# A minibinder for 6-carboxy-5,6,7,8-tetrahydropterin synthase

The target is the enzyme 6-carboxy-5,6,7,8-tetrahydropterin synthase. The site considered here comprises β-strands near its C-terminus and the adjoining helices and loops.

Target sequence: MAKYALGVNTDFTAKHYLAGGDFGPEGEPHAHDYRVEVVLEGDRLDEHGFLVDIVRVKAELGELVDRYRDNMLNDLPEFAGTSTGCEIFSRVVAEALRERLGLAGISRLRVKIWESAEAWAETRLDISPE

The binder, a 71-residue miniprotein, starts as: NVEIWFSKFFTVEGKEEEEAKRKFEERKEAVKKRLKMRTGLDFTDDDFEVDVQREDDNFVLNVEARKKLKQ

Computed backbone of the complex, before any changes:
């Protein structure tokens, strides 16, 4: 268990349809009010006492959300060939944040996506030295 | 090295604890099938964790399916 954690979240609406199978009504275009929760964990703080720059984390998440908001997820290249379900969505966001933030000094990144008040999916990256 | 884990959370409610458990057990195979379709991952019974909480006059099963992804 890491000594420190930092979390941010945001809400947005986006559209999708489940692809790659027989999903009934969910196979037709529809919208969700998504909530994305991002938690970064680590054991070390920088010289200013910060685990990570929260302003930068918020900005990078905001840019990703602006890409998704009010758009059809199925039309975005990072979702090509996927179901576009919140399960895959959480992985897409986790990988994008890893690239954008670099995650130096971070031992775990968790990205949780709520597709409703009752259900979420999460991708967790456990980062360790080689 | 980066280890990747996936988790899916949902709840099952019943007026009694046994009712909630029965609802989950009746749904479990369908949940595995749906997760396979949505993620490509094969879930087994051992991948599910269940926590039971009483909320008001109902019982809520908090169900988490967890799986480590191969690198």
């Amino acid at each position: 268990m890491a000594k420190y954690a930092l979390g941010v979240n945001t809400d947005f609406t986006a559209k999708h349809y489940l692809a790659g199978g027989d999903f009934g009504p969910e196979g037709e275009p529809h919208a969700h009010d998504y909530r994305v929760e991002v938690v970064l964990e680590g054991d070390r703080l920088d010289e200013h006492g910060f685990l990570v720059d929260i302003v930068r984390v918020k900005a990078e998440l905001g840019e990703l959300v602006d890409r998704y908001r009010d758009n059809m997820l199925n039309d975005l290249p990072e979702f090509a060939g996927t179901s576009t379900g919140c399960e895959i969505f959480s992985r897409v966001v986790a990988e994008a944040l890893r690239e954008r933030l670099g995650l130096a000094g971070i031992s775990r990144l968790r990205v949780k996506i709520w597709e409703s008040a009752e259900a979420w999916a999460e991708t967790r990256l456990d980062i360790s030295p080689e | 090295n980066v280890e990747i884990w996936f988790s899916k959370f949902f709840t099952v409610e019943g007026k009694e604890e046994e009712e909630a458990k029965r609802k989950f057990e009746e749904r479990k195979e369908a949940v595995k099938k749906r997760l396979k379709m949505r993620t490509g991952l094969d879930f087994t019974d051992d991948d599910f964790e269940v926590d039971v909480q009483r909320e008001d006059d109902n019982f809520v099963l908090n169900v988490e399916a967890r799986k480590k992804l191969k690198q």

All structures and outcomes here are computed predictions, untested by experiment. Each round applies one or more mutations to the baseline, the best design so far.

## The binder's first strand, helix and tail

Round 1 makes K8E in the binder's first strand, and the predicted complex is about as tight as with the starting design. Neither version docks in a reliable position, so the charge reversal cannot be interpreted through contacts. Lys8 stays.

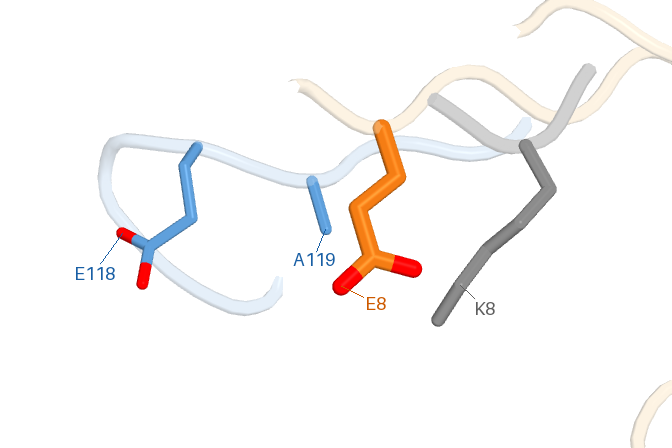
K8E near target Glu118 and Ala119, with the old binder laid onto the new pose, the old side chain in gray, the new one in orange and target residues in blue. In every panel, a dashed line is a polar contact in that particular model; the text goes by what most predictions agree on, which may be fewer bonds.

Round 2 makes L69F in the loop at the binder's tail, and predicted binding holds. With an aromatic ring in place of leucine, the binder's placement remains uncertain, and the baseline is unchanged.

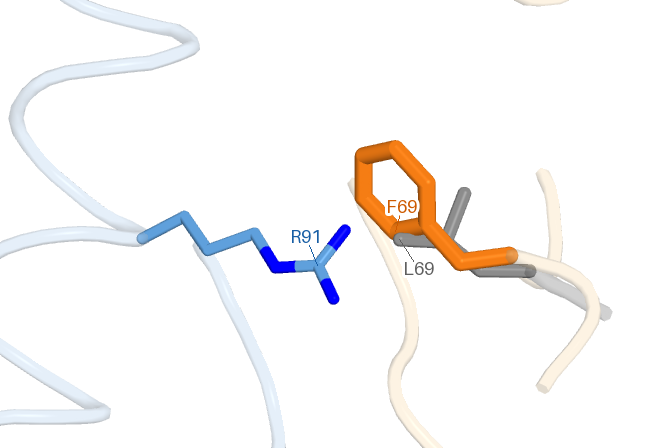
L69F, shown with target Arg91.

Round 3 combines E3R and F10L in the first strand with R38E in the helix. Against the baseline, the set loses on predicted binding. There is still no trustworthy interface to explain the loss, and no single mutation can be blamed. All three are dropped.

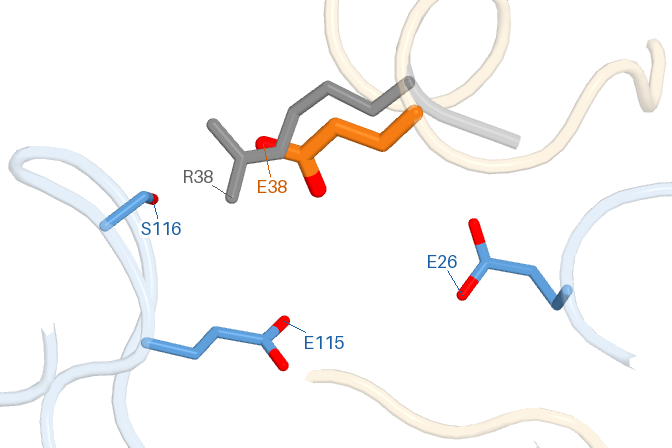
R38E with target Glu26, Glu115 and Ser116, the old binder laid onto the new pose.

Round 4 makes F9G in the first strand, which, according to the structural model, greatly increases binding. The binder now takes up a definite position, and its Gly9 forms a main-chain hydrogen bond with the backbone of target Trp120. Strands pair through such bonds only when their backbones can approach closely. Glycine has no side chain and unusual conformational freedom, so it plausibly allows an approach that phenylalanine hinders. F9G enters the baseline.

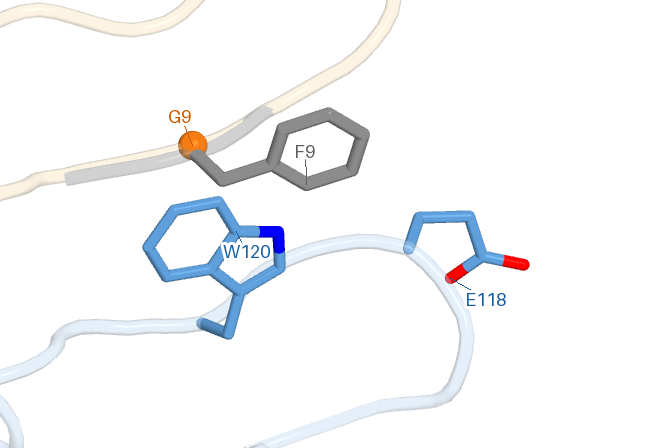
F9G, shown with target Glu118 and Trp120.

Round 5 makes F6L, F10Y and T11K, all in the first strand, and the binder is expected to bind more tightly. Its Phe6 rests against target Glu87 and Ala121, whereas the smaller Leu6 keeps only Glu87. Binder Phe10 grazes target Glu118, and Tyr10 extends that light touch to Ala119 and Trp120. Binder Thr11 also just brushes Glu118, but the longer Lys11 lies against target Trp114 and Glu118 and bonds backbone to backbone with the latter.

In the binder's helix, Leu35 gains contact with target Glu87, while Arg38 loses a salt bridge to target Glu26. The improvement cannot be divided among the mutations, and all three are carried forward.

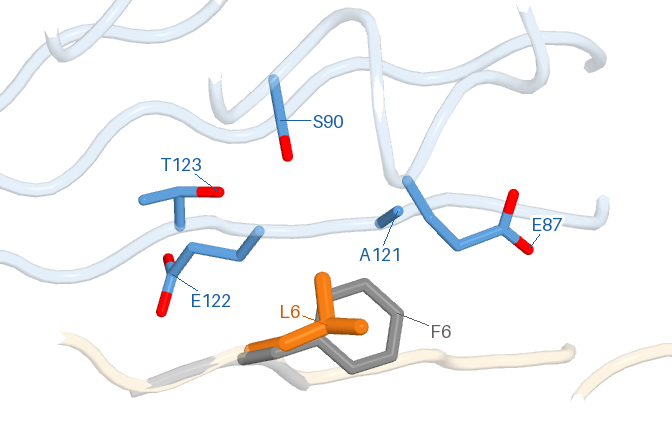
F6L, shown with target Glu87, Ser90, Ala121, Glu122 and Thr123.

## Side chains of the first and third strands

Round 6 installs G9Y, giving what is predicted to be an inferior binder. Tyr9 leans on target Trp120, but the backbone hydrogen bond made by glycine disappears. Binder Lys8 gains contact with that tryptophan as Ser7 and Glu64 lose it, and binder Lys11 leaves target Trp114. Aromatic packing seems a poor exchange for the close backbone fit, so Gly9 stays.

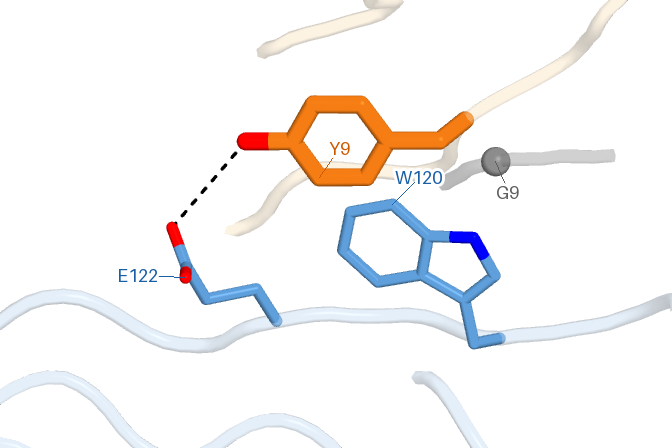
G9Y, shown with target Trp120 and Glu122.

Round 7 makes E3K near the start of the first strand, and the modelled complex is about as tight as the baseline's. Binder Glu3 pairs through its backbone with target Asp126, bringing negative charges close together. Lysine keeps the pairing and removes the repulsion, and binder Trp5 gains a hydrogen bond to Asp126. However, binder Lys11 loses its contact with target Trp114 and its backbone bond to target Glu118. These effects may cancel, and the mutation is not kept.

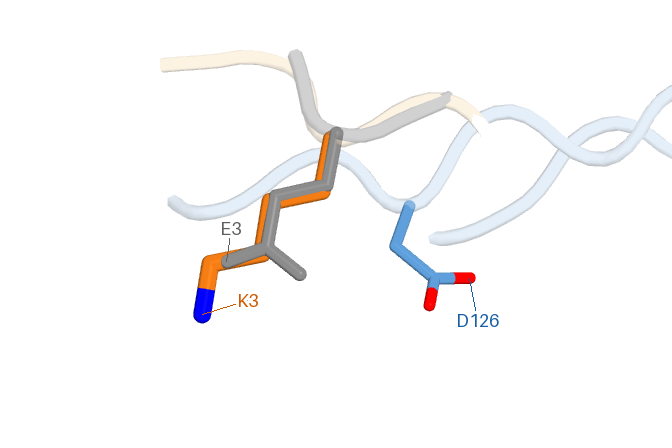
E3K, shown with target Asp126.

Round 8 makes E64Y in the third strand, and predicted binding worsens. Glutamate and tyrosine both lie against target Trp120, and binder Leu69 even gains contact with target Arg91. The contacts do not explain the loss. Glu64 stays.

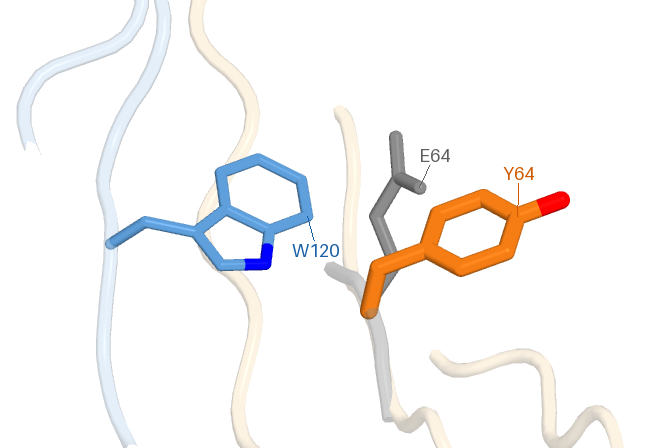
E64Y, shown with target Trp120.

Round 9 makes K11M, which ties with the baseline on computed binding. Methionine preserves both the backbone bond and the packing with target Glu118, but gives up target Trp114. Neither that contact nor lysine's positive charge therefore appears essential. The baseline retains Lys11.

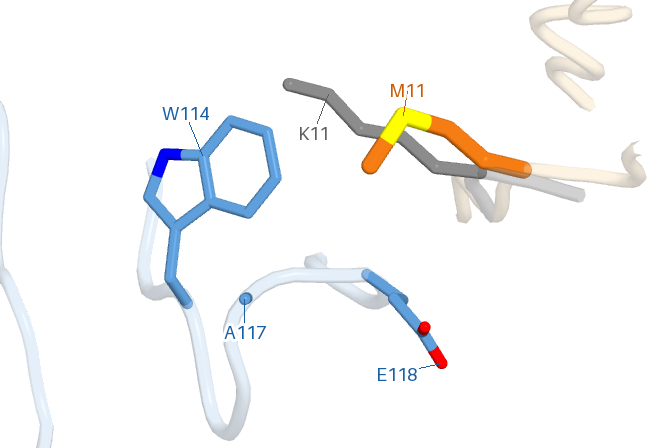
K11M, shown with target Trp114, Ala117 and Glu118.

Round 10 makes E64K, which in the model leaves binding essentially unaffected. Lysine rests on target Trp120 as glutamate does, while binder Lys11 loses target Trp114. Both residues tried at position 64 in this comparison can lay flexible methylene groups against the ring, which may matter more than the sign of the charge and is something the stiffer tyrosine does less readily. The mutation is set aside.

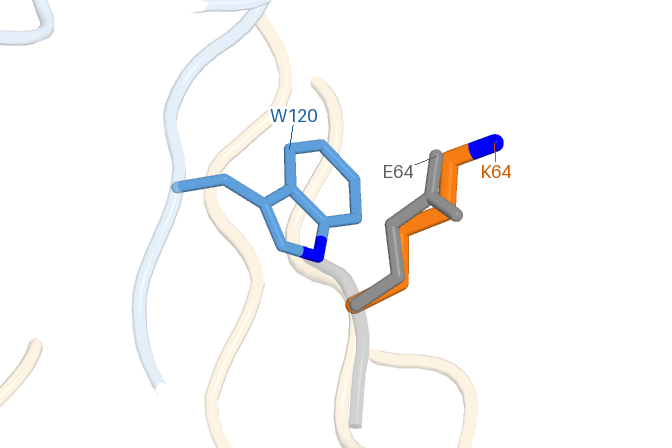
E64K, shown with target Trp120.

Round 11 makes K8R, and the binder is expected to bind more tightly. Its Lys8 already forms salt bridges with target Glu87 and Glu115 and touches Ala121. Arginine keeps the bridges and the packing on Glu87, gives up Ala121, and adds a hydrogen bond to the backbone of target Trp120.

The flat guanidinium group can donate hydrogen bonds in several directions, which probably suits this cluster of oxygen acceptors. The gain comes even though binder Lys11 loses target Trp114 and its backbone bond to target Glu118. Glutamate should fit poorly here, but the tie in round 1 involves a binder with no settled interface to disrupt. K8R joins the baseline.

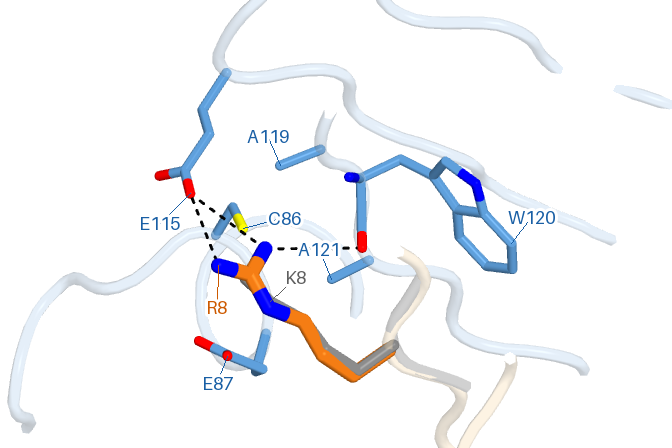
K8R, shown with target Glu87, Glu115, Trp120 and Ala121.

## The paired strands and their flanks

Round 12 installs I4Y in the first strand, and the predicted result is a poorer binder. Ile4 makes a hydrophobic contact with target Leu125, and tyrosine reaches further to include target Arg91 and Glu95. Meanwhile, binder Arg38 regains its salt bridge to target Glu26, and binder Met37 loses target Gly21. These changes in the helix suggest that the larger ring shifts how the binder sits. Ile4 stays.

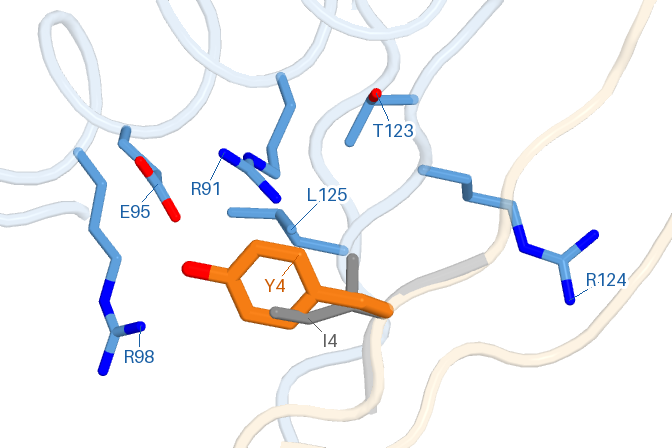
I4Y, shown with target Arg91, Glu95, Arg98 and Leu125.

Round 13 makes G9V, and the predicted complex is far looser than the baseline's. Where Gly9 bonds to the backbone of target Trp120, the valine variant has no dependable placement at all. Valine usually favors strands, but it branches right beside the backbone and may obstruct pairing here. Since phenylalanine and tyrosine also fare worse than glycine, the position appears to have little room for a side chain. Gly9 is retained.

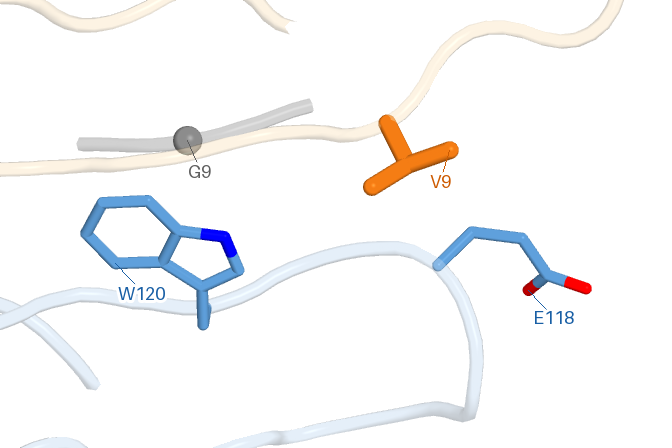
G9V with target Glu118 and Trp120, the variant laid onto the earlier design's pose.

Round 14 makes N1S at the binder's N-terminus, and computed binding holds. Serine maintains the main-chain pairing with target Ser128, although a further hydrogen bond from the binder's backbone to that residue is lost. The pairing seems indifferent to which of these small polar side chains is present. Asn1 stays.

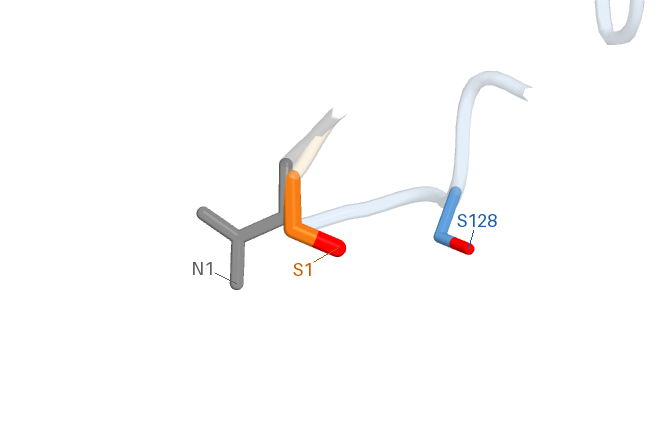
N1S, shown with target Ser128.

Round 15 makes I4L, which loses to the baseline on predicted binding. Leucine keeps target Leu125 and adds Arg91 and Thr123, so, as with tyrosine, wider contact brings no benefit. The contacts alone do not account for this. One possibility is that β-branched isoleucine holds the strand in shape better than either replacement. The mutation is dropped.

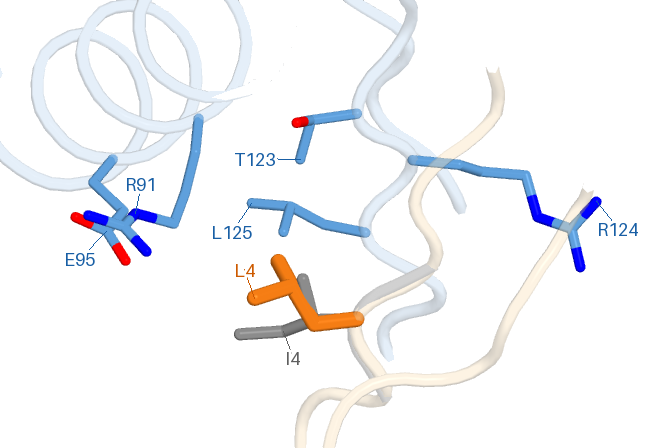
I4L, shown with target Arg91, Thr123 and Leu125.

Round 16 makes V2A, which, according to the model, decreases binding. Binder Val2 nestles against target Arg98, Leu125 and Ile127, whereas alanine reaches only Ile127. Further along, binder Arg8 gains target Ala121, and binder Lys11 recovers target Trp114 and the backbone bond to target Glu118. These gains apparently fail to repay the lost nonpolar packing, and Val2 stays.

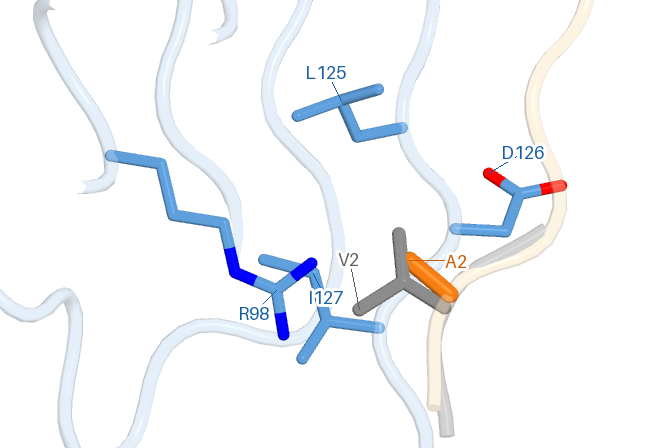
V2A, shown with target Arg98, Leu125, Asp126 and Ile127.

Round 17 makes E3M, and the binder is expected to bind less tightly. Like lysine in round 7, methionine keeps the backbone bond to target Asp126, relieves the repulsion and lets binder Trp5 hydrogen-bond to that aspartate. The loss is thus unexplained by the contacts, though both rounds show that removing a like-charge pair need not help. Glu3 remains.

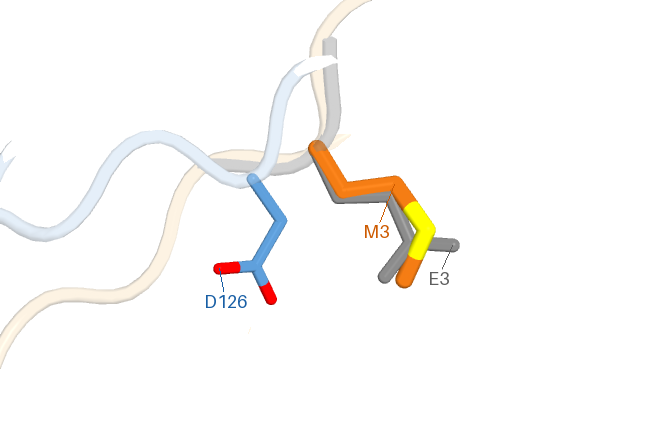
E3M, shown with target Asp126.

Round 18 installs L69V, giving a binder predicted to be equivalent. Leu69 has no persistent contact with the target, and valine only skims target Arg91, while binder Val2 loses target Ile127. The tail position appears peripheral, and the baseline stands.

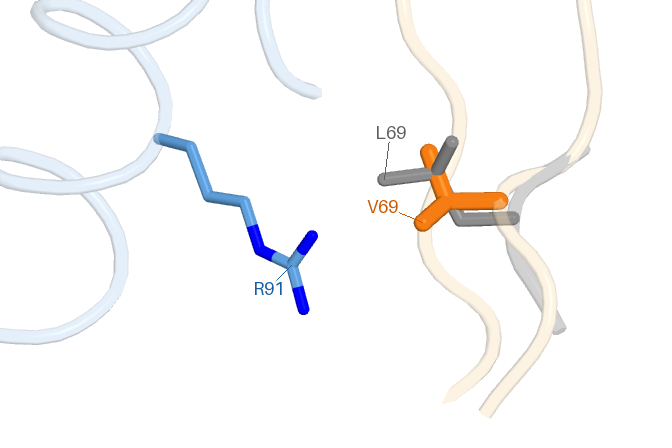
L69V, shown with target Arg91.

Round 19 combines W5Q and G9V in the first strand with T39Y in the helix, and the modelled complex is far looser. In the baseline, binder Trp5 pairs with and lies against target Arg124, binder Gly9 pairs with target Trp120, and binder Thr39 touches target Glu87. The variant can no longer be placed reliably. G9V alone produces such a collapse, so the effects of the other mutations remain unknown. None is kept.

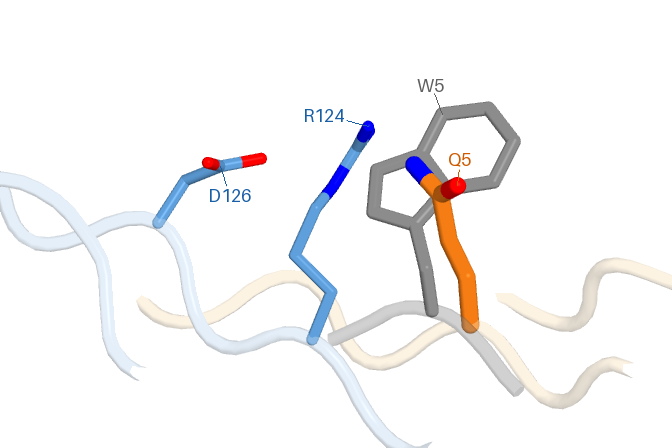
W5Q, shown with target Arg124 and Asp126.

## The interface as a whole

The best design is the baseline from round 11, carrying F6L, K8R, F9G, F10Y and T11K. It is predicted to bind far better than the starting design, through a confidently modelled interface.

Final sequence: NVEIWLSRGYKVEGKEEEEAKRKFEERKEAVKKRLKMRTGLDFTDDDFEVDVQREDDNFVLNVEARKKLKQ

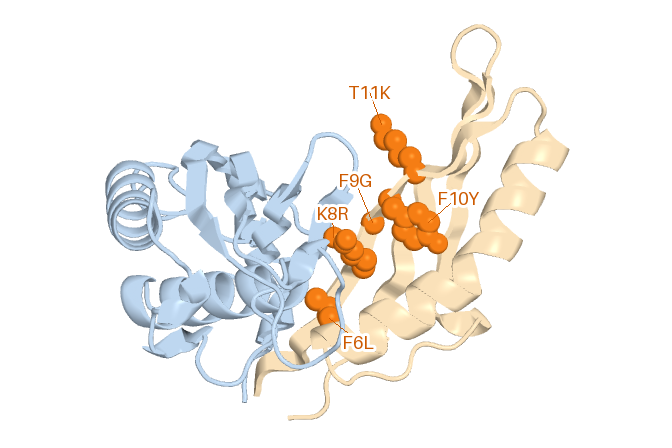
The final complex, with the target in pale blue, the binder in pale orange and side chains that differ from the start as orange spheres.

The predictions favor a binder that extends the target's sheet, with binder positions 1, 3, 5, 7 and 9 pairing through the backbone with target Ser128, Asp126, Arg124, Glu122 and Trp120. The strongest preference is for glycine at position 9. Near the N-terminus, the β-branched, hydrophobic Val2 and Ile4 suit the patch around target Leu125.

At the target's acidic Glu87 and Glu115, arginine is favored over lysine in binder position 8. The modelled helix adds support, although no single mutation tests it: binder Arg38 bridges the same glutamates, Arg34 pairs with target Glu26, and Met37 covers the target loop from Gly21 to Phe23.

The predictions tolerate the single substitutions tried at binder positions 1, 11 and 69, and either glutamate or lysine at 3 and 64. They disfavor tyrosine or leucine at 4, alanine at 2, methionine at 3, tyrosine at 64 and, above all, a branched or aromatic side chain at 9.